The target, a DUF2750 domain-containing protein, has the sequence: MTNPMTADEQQAIVQLSAEERFEYFLEQAVATGCVWTLRGDDGGVLMSAEGKECMPVWPSEAFAATWAVDDWADCAPFMIDLDAWMQRWLPGMQTDGLSVVVFPDDAEEGLVLRPKELKKAMQETQQG

The starting binder, a nanobody numbered sequentially along its chain, has the sequence: EVQLVESGGGLVQAGGSLRLSCVASGIISRGGLMAWYRQPPGNERDWVATIYRSSIHYADSVKGRFTVSRDNAKNTLYLQMNSLEPEDTATYYCWDPKNNIWGQGTLVTVSS

Folding the sequences together gives this model.
Amino acid sequence: MTNPMTADEQQAIVQLSAEERFEYFLEQAVATGCVWTLRGDDGGVLMSAEGKECMPVWPSEAFAATWAVDDWADCAPFMIDLDAWMQRWLPGMQTDGLSVVVFPDDAEEGLVLRPKELKKAMQETQQG
Amino acid sequence: EVQLVESGGGLVQAGGSLRLSCVASGIISRGGLMAWYRQPPGNERDWVATIYRSSIHYADSVKGRFTVSRDNAKNTLYLQMNSLEPEDTATYYCWDPKNNIWGQGTLVTVSS
């Protein structure tokens, strides 16, 4: 189990804007070939952002692990292969009316995108 | 694998300057997220600065006195420290969040 980021490590992250965290997420997801979320016994974690039900995603296991506390203590980081993310998860979420909140900060804020919007941004990142 | 090695620390008088280097021994992404931290003697680690692509963020206590720069060709991150104060005395570390690795640190002592 990967250790969560410490409070002092989080200080460096909270300085980034939601847009910077979004750009970093895109870069890391394409480079590593995966995205990270949280998952419990009954499936993926959802959070409320911008009045929408959102699946949170993070660029690494360590960032996701930071969130496995309090109400989410029974959840664990869950890796989704990029091909599966693009071909199964994002289309399924679009059908279910879910959005994605990318790399939320400790105030649960991050860019919220519809799955089609995020898929397009990730495809553009893959092309260069 | 990536290893980080800080250097450039030493003893300097208040008002002086030092330039710290953090050399990565492996491939790091160009414009990637990196940070400087410092740990004053007997205290917890404090965040100093974060760099991502062309954006640099500084702690209020060092803003205007410290400057971060990066040389991607040399895999090196720099911290230029000017107008040093005794309160800047600390071991300075660089951190690579992507790989969750820290350097061993370089000691800066600022005398009054």
């Amino acid at each position: 189990m990967t250790n969560p980021m410490t409070a002092d490590e989080q200080q460096a992250i909270v300085q980034l804007s939601a847009e910077e965290r979004f750009e970093y997420f895109l870069e890391q997801a394409v480079a590593t070939g995966c995205v990270w979320t949280l998952r419990g016994d009954d499936g993926g974690v959802l959070m409320s952002a911008e009045g929408k039900e959102c699946m949170p995603v993070w660029p690494s296991e360590a960032f996701a692990a930071t969130w496995a506390v309090d109400d989410w203590a029974d959840c664990a980081p869950f890796m989704i292969d990029l091909d599966a993310w693009m071909q199964r998860w994002l289309p399924g979420m679009q059908t279910d009316g879910l959005s994605v909140v990318v790399f939320p900060d400790d105030a649960e804020e991050g860019l919220v995108l519809r799955p089609k919007e995020l898929k397009k941004a990730m495809q553009e990142t893959q092309q260069g | 694998e990536v290893q980080l090695v800080e250097s450039g620390g030493g003893l300097v008088q208040a008002g002086g300057s030092l330039r710290l280097s953090c050399v990565a021994s492996g491939i790091i992404s160009r414009g990637g997220l990196m940070a400087w931290y410092r740990q004053p003697p007997g205290n917890e680690r404090d965040w100093v600065a974060t760099i991502y692509r062309s954006s640099i963020h500084y702690a209020d206590s060092v803003k205007g006195r410290f400057t971060v720069s990066r040389d991607n060709a040399k895999n090196t991150l720099y911290l230029q420290m000017n107008s040093l104060e005794p309160e800047d005395t600390a071991t300075y570390y660089c951190w690579d969040p992507k790989n969750n690795i820290w350097g061993q640190g370089t000691l800066v002592t600022v005398s009054s």

The site is mostly helical and lies near the target's N-terminus. Target residues Ala12, Ile13, Leu16 and Tyr24 form a hydrophobic patch, flanked by the acidic Asp8 and Glu9 on one side and Glu20, Glu23 and Glu27 on the other. The nanobody meets the stretch from Asp8 to Gln15 with its framework residues Tyr37, Arg45 and Trp47, along with Thr50 of CDR2 and Trp95 of CDR3. Its Leu33, in CDR1, rests on the patch, while Tyr52, Arg53, Ser55 and His57 of CDR2 engage the second acidic group.

All structures and changes in binding described here are computed, and none is measured. Each design is made from, and compared with, the parent sequence, meaning the best one so far.

The design L33F + Y52H is predicted to bind far more weakly than the starting nanobody. In the parent sequence, binder Leu33 lies against target Leu16 and Tyr24, while binder Tyr52 spans Glu20, Glu23 and Tyr24 and hydrogen-bonds to Glu27 and the Tyr24 backbone. The double mutant cannot be placed reliably, and the effects of its mutations cannot be separated here.

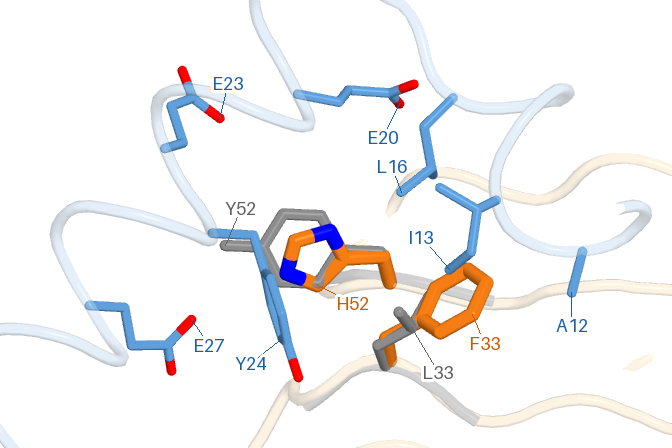
L33F + Y52H overlaid on the parent pose, with old side chains gray, new ones orange and target residues, including Leu16, Tyr24 and Glu27, blue. Here and below, any dashes link polar atoms that lie close in one sampled model; the text goes by what most predictions agree on, which may be fewer bonds.

L33F alone is also predicted to weaken binding greatly. Again no dependable complex emerges, so this CDR1 mutation is damaging even with binder Tyr52 intact. Phenylalanine is hydrophobic like leucine, but its rigid ring may not fit the same space.

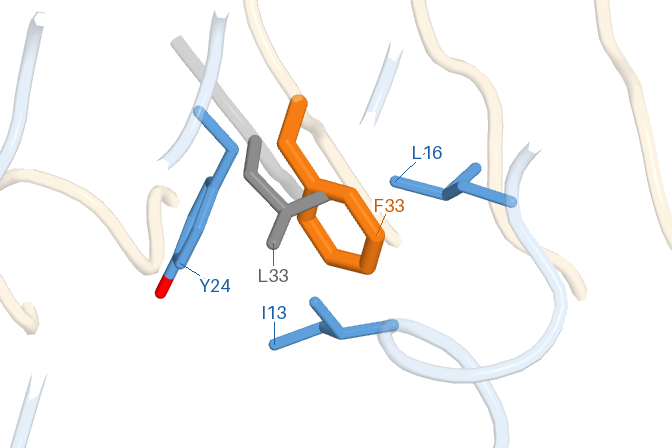
L33F beside target Ile13, Leu16 and Tyr24.

With T50N, in CDR2, the nanobody is predicted to bind far worse. Binder Thr50 hydrogen-bonds to the backbone of target Ala12. Asparagine could in principle do likewise, but the design finds no convincing orientation, perhaps because a longer, more polar side chain sits poorly beside the hydrophobic patch.

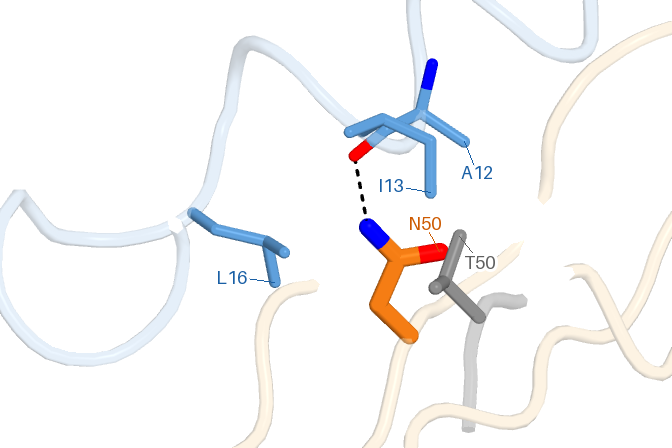
T50N with target Ala12, Ile13 and Leu16.

R30E + N100R is predicted to bind much more tightly. In CDR3, Asn100 only grazes target Glu9, whereas Arg100 forms a salt bridge with it, lies against Met5 and hydrogen-bonds to the Asn3 backbone. Binder position 30, in CDR1, makes no lasting contact before or after. The long, cationic arginine is thus the likelier source of the gain, although neither mutation is tested alone. Both enter the parent sequence.

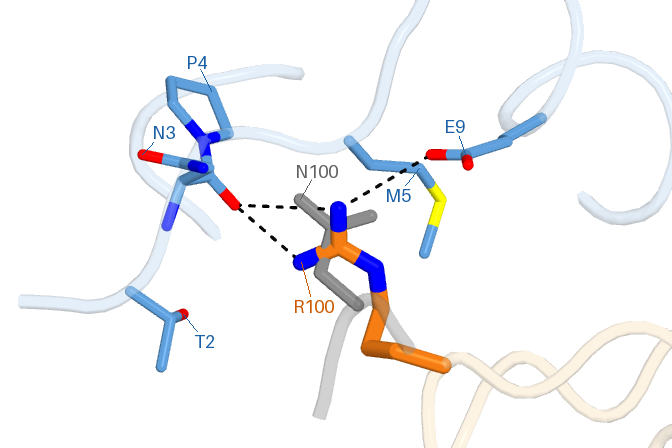
N100R near target Asn3, Met5 and Glu9.

The pair S55G + R100N is far inferior by the score. Glycine removes the hydrogen bond from binder Ser55 to target Glu20. The restored Asn100 still reaches target Asn3, Met5 and Glu9, but offers Glu9 a neutral hydrogen bond in place of a salt bridge. The hold on both acidic flanks changes at once, and either loss could matter.

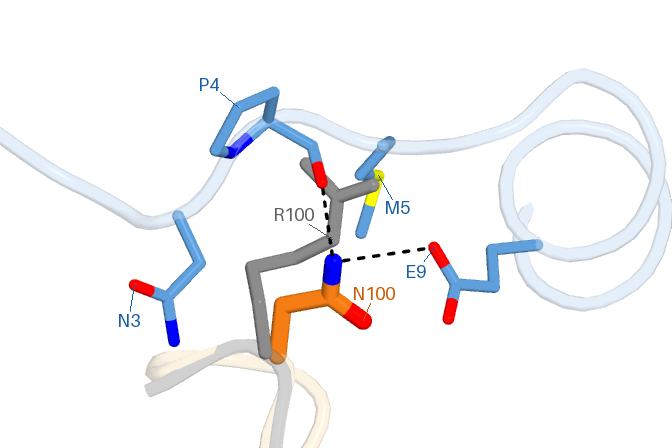
R100N with target Asn3, Pro4, Met5 and Glu9, the parent binder overlaid on the new pose.

W95I, at the base of CDR3, is predicted to weaken binding. The tryptophan rests against target Glu9, while the smaller isoleucine keeps no stable contact. Binder Tyr37 also loses its hydrogen bond to the Glu9 backbone. New packing by binder Pro97 and Arg100 apparently does not make up for the missing ring.

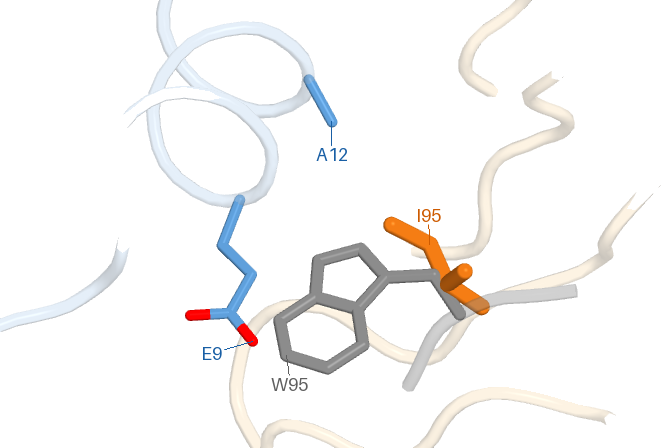
W95I next to target Glu9 and Ala12.

The CDR3 mutation K98N is predicted to strengthen binding and is carried forward. Lys98 has no consistent partner, whereas Asn98 hydrogen-bonds to target Gln28. A short amide may be easier to hold against another amide than a long, flexible lysine is.

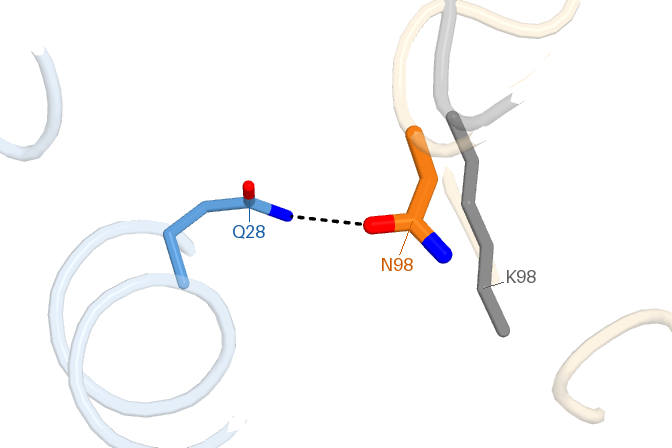
K98N and target Gln28.

P97D is superior by the score and joins the parent sequence. Binder Pro97 touches target Ile13; the aspartate instead lies against Tyr24 and hydrogen-bonds to it, and binder Arg100 gains a bond to the backbone of target Pro4. An added carboxylate can evidently suit this acidic target, presumably because the tyrosine offers it a local hydrogen-bond donor.

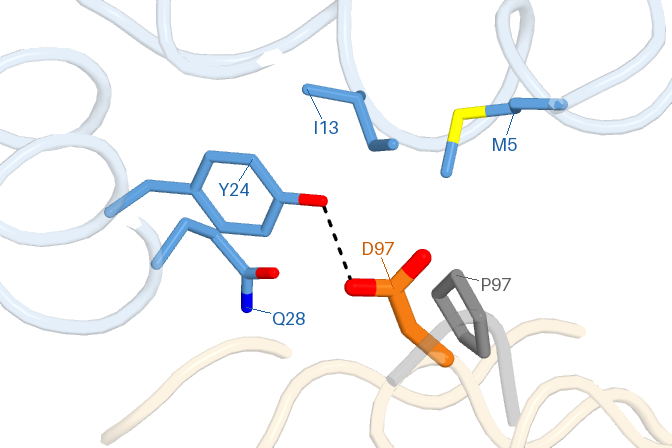
P97D among target Met5, Ile13, Tyr24 and Gln28.

A design carrying T50M is predicted to bind far more weakly. Methionine touches target Ala12 but gives up the hydrogen bond to its backbone. The nanobody shifts, separating its Leu33 from target Leu16 and its Tyr37 from Asp8, which suggests that the original arrangement has no room for the longer side chain.

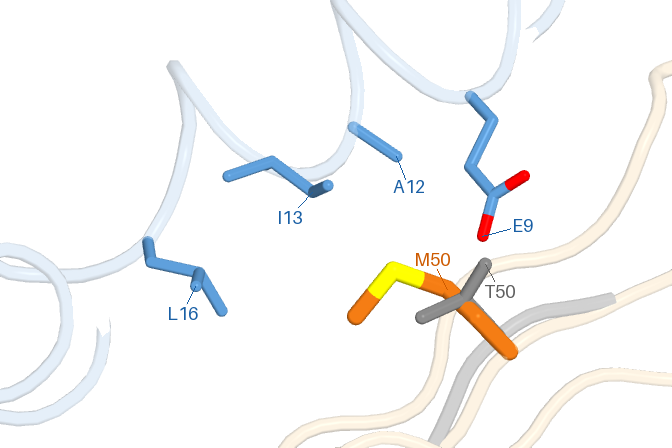
T50M with target Ala12, Ile13 and Leu16, the parent binder overlaid on the new pose.

Y52M + D97F is predicted to bind much worse. Both replaced binder residues hydrogen-bond to target Tyr24, and Tyr52 also bonds to Glu27 and covers Leu16, Glu20 and Glu23. Their nonpolar replacements are ill equipped for such bonding, but the modelled complex is too uncertain to show what either does.

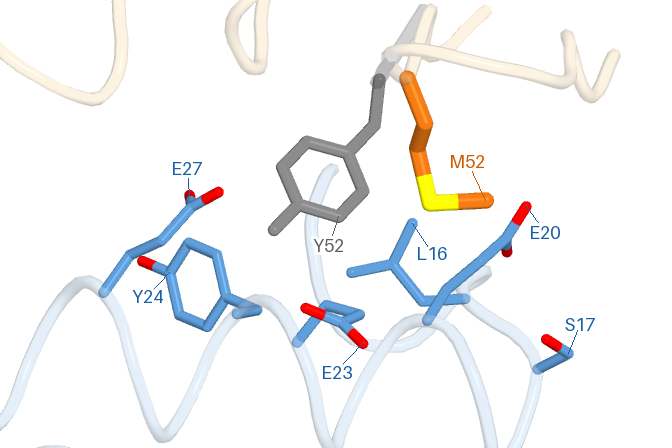
Y52M overlaid on the parent pose, with target Glu20, Glu23, Tyr24 and Glu27.

Together, T50L + S55D are predicted to weaken binding sharply. Leu50 contacts target Ile13 and lacks the bond to the Ala12 backbone, while Asp55 puts a negative charge beside target Glu20, where serine made a hydrogen bond. The nanobody again moves on the site. Crowding and charge repulsion are both plausible causes.

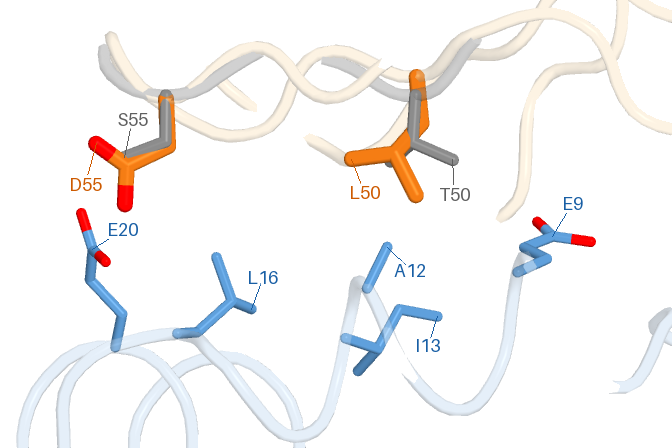
T50L + S55D with target Ala12, Ile13, Leu16 and Glu20, the parent binder overlaid on the new pose.

L33M is far inferior by the score. In the current parent sequence, binder Leu33 sits against target Ile13 and Leu16; methionine keeps Ile13 and reaches Ala12 and Tyr24, but leaves Leu16. This exchange does not readily explain so large a penalty, though leucine's compact, branched shape may matter.

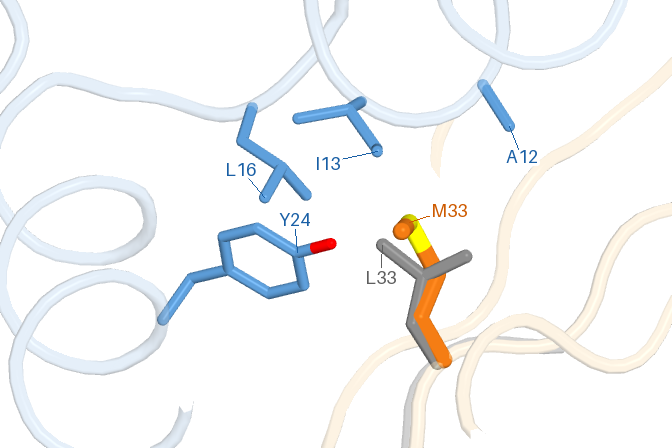
L33M among target Ala12, Ile13, Leu16 and Tyr24.

With A35M, in CDR1, the design is predicted to bind much more weakly. Alanine scarcely reaches target Ala12, while methionine contacts Glu9, Ala12 and Ile13. However, binder Tyr37 loses its hold on Ala12, and binder Leu33 parts from Leu16. The small residue probably lets its neighbors approach the target closely.

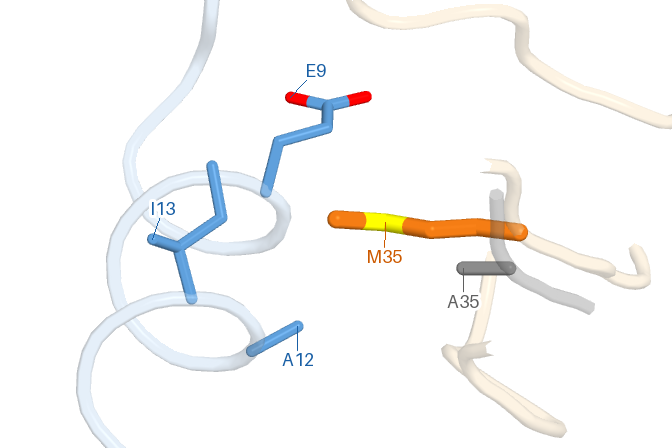
A35M beside target Glu9, Ala12 and Ile13.

D97F on its own is predicted to bind worse. The ring trades the aspartate's hydrogen bond to target Tyr24 for packing against Ala12 and Ile13, seemingly displacing binder Tyr37 and Leu33 from those residues. Binder Asn98 picks up a bond to Tyr24, which appears insufficient to compensate.

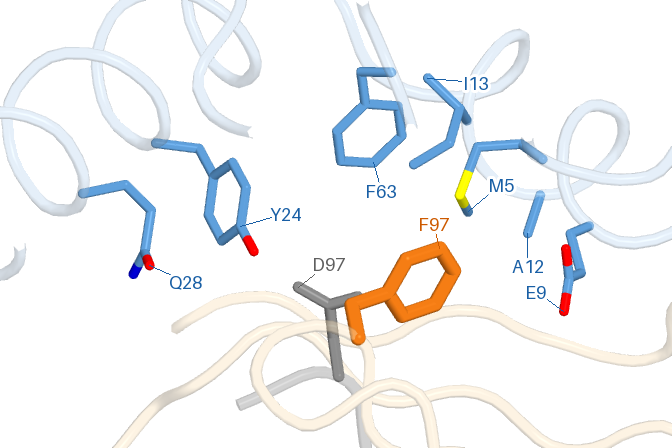
D97F with target residues including Ala12, Ile13, Tyr24 and Phe63.

L33Q is predicted to weaken binding severely. It puts a polar amide where leucine meets target Ile13 and Leu16, and no trustworthy placement of the nanobody results. Burying that amide without hydrogen-bond partners would probably be costly.

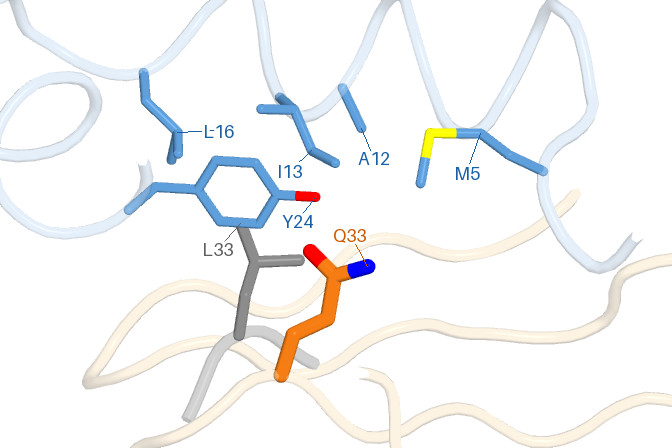
L33Q near target Ile13, Leu16 and Tyr24.

The T50K design is predicted to bind far worse. Lysine replaces the threonine that bonds to the target Ala12 backbone, and the binding geometry becomes uncertain. Although the wider site is acidic, this position faces nonpolar residues, where a long, charged side chain is likely to fit badly.

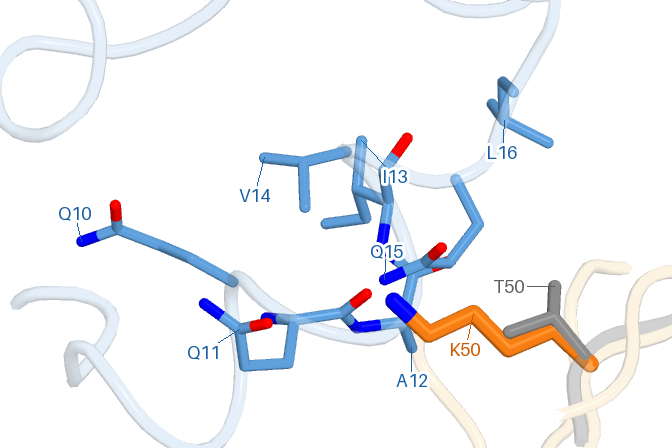
T50K overlaid on the parent pose, with target Ala12, Ile13, Gln15 and Leu16.

N98S leaves predicted binding essentially unchanged, and the parent sequence keeps asparagine. By this stage binder Asn98 only brushes target Gln28, and serine makes no persistent contact. The hydrogen bond seen when Asn98 was introduced therefore seems dispensable in this background.

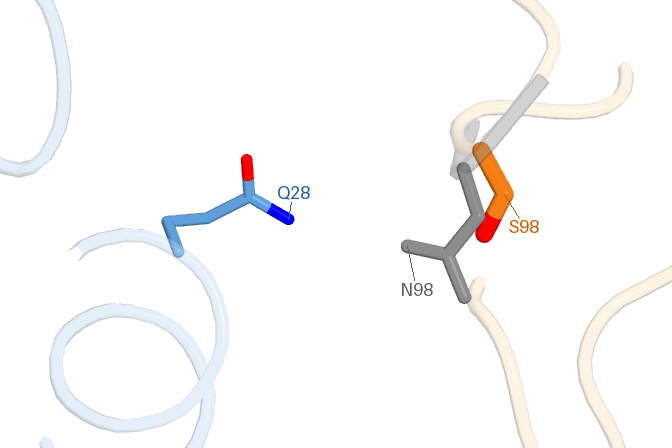
N98S and target Gln28.

L33F, made now alongside the remodelled CDR3, is predicted to bind far more weakly. This time the ring can be placed, against target Ala12, Ile13 and Leu16. Yet binder Arg45 loses its salt bridge to Asp8, and binder Thr50 and His57 lose their bonds to the backbone of Ala12 and Gln15. The extra bulk appears to loosen the surrounding interface.

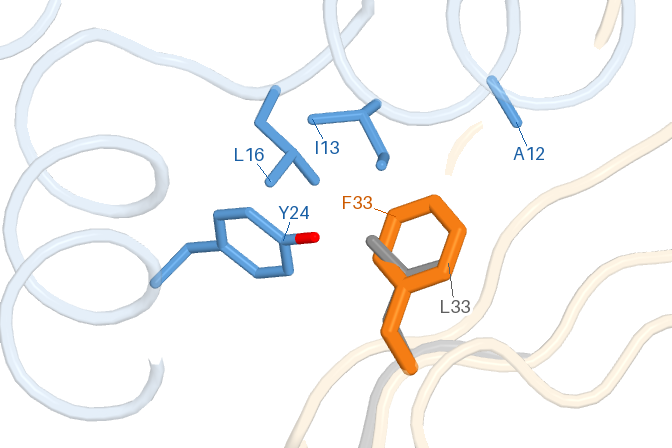
L33F among target Ala12, Ile13, Leu16 and Tyr24.

The best design overall, R30E + P97D + K98N + N100R, has a confidently modelled interface and is predicted to bind far more tightly than the starting nanobody. Its sequence is: EVQLVESGGGLVQAGGSLRLSCVASGIISEGGLMAWYRQPPGNERDWVATIYRSSIHYADSVKGRFTVSRDNAKNTLYLQMNSLEPEDTATYYCWDDNNRIWGQGTLVTVSS

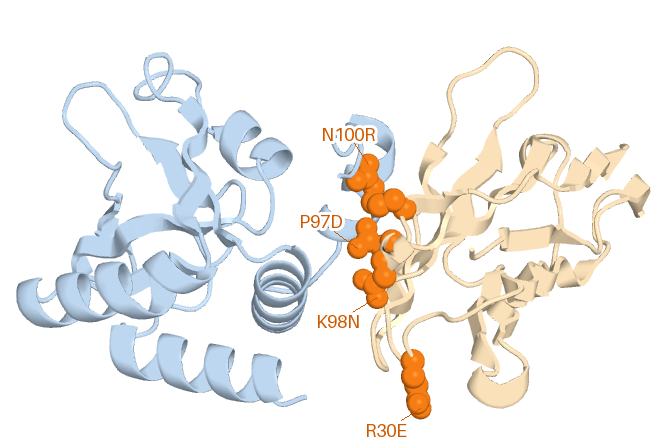
The whole final complex, with the target pale blue, the binder pale orange and side chains that differ from the start as orange spheres.

The predictions favor a binder that fits closely over the target's hydrophobic patch, with leucine at position 33, a small alanine at 35 and threonine at 50 to bond with the target Ala12 backbone. Around this center they retain the binder's aromatic Tyr37, Trp47, Tyr52 and Trp95, although only Trp95 is tested individually. The acidic flanks are met by cations and hydrogen-bond donors: binder Arg45 at target Asp8, Arg100 at Glu9, Arg53 at Glu23 and Glu27, and Ser55 and His57 at Glu20.

Every predicted gain involves CDR3, where the favored combination is arginine at 100, aspartate at 97 to pair with target Tyr24, and a short, neutral polar residue at 98. The predictions disfavor larger side chains at 35 and 50, aromatic, flexible or polar replacements at 33, phenylalanine at 97, loss of the ring at 95 and, less certainly, an acid beside target Glu20. Added hydrophobic bulk at the center tends to cost existing contacts, so they favor preserving that fit and adding well-matched polar partners at its edge.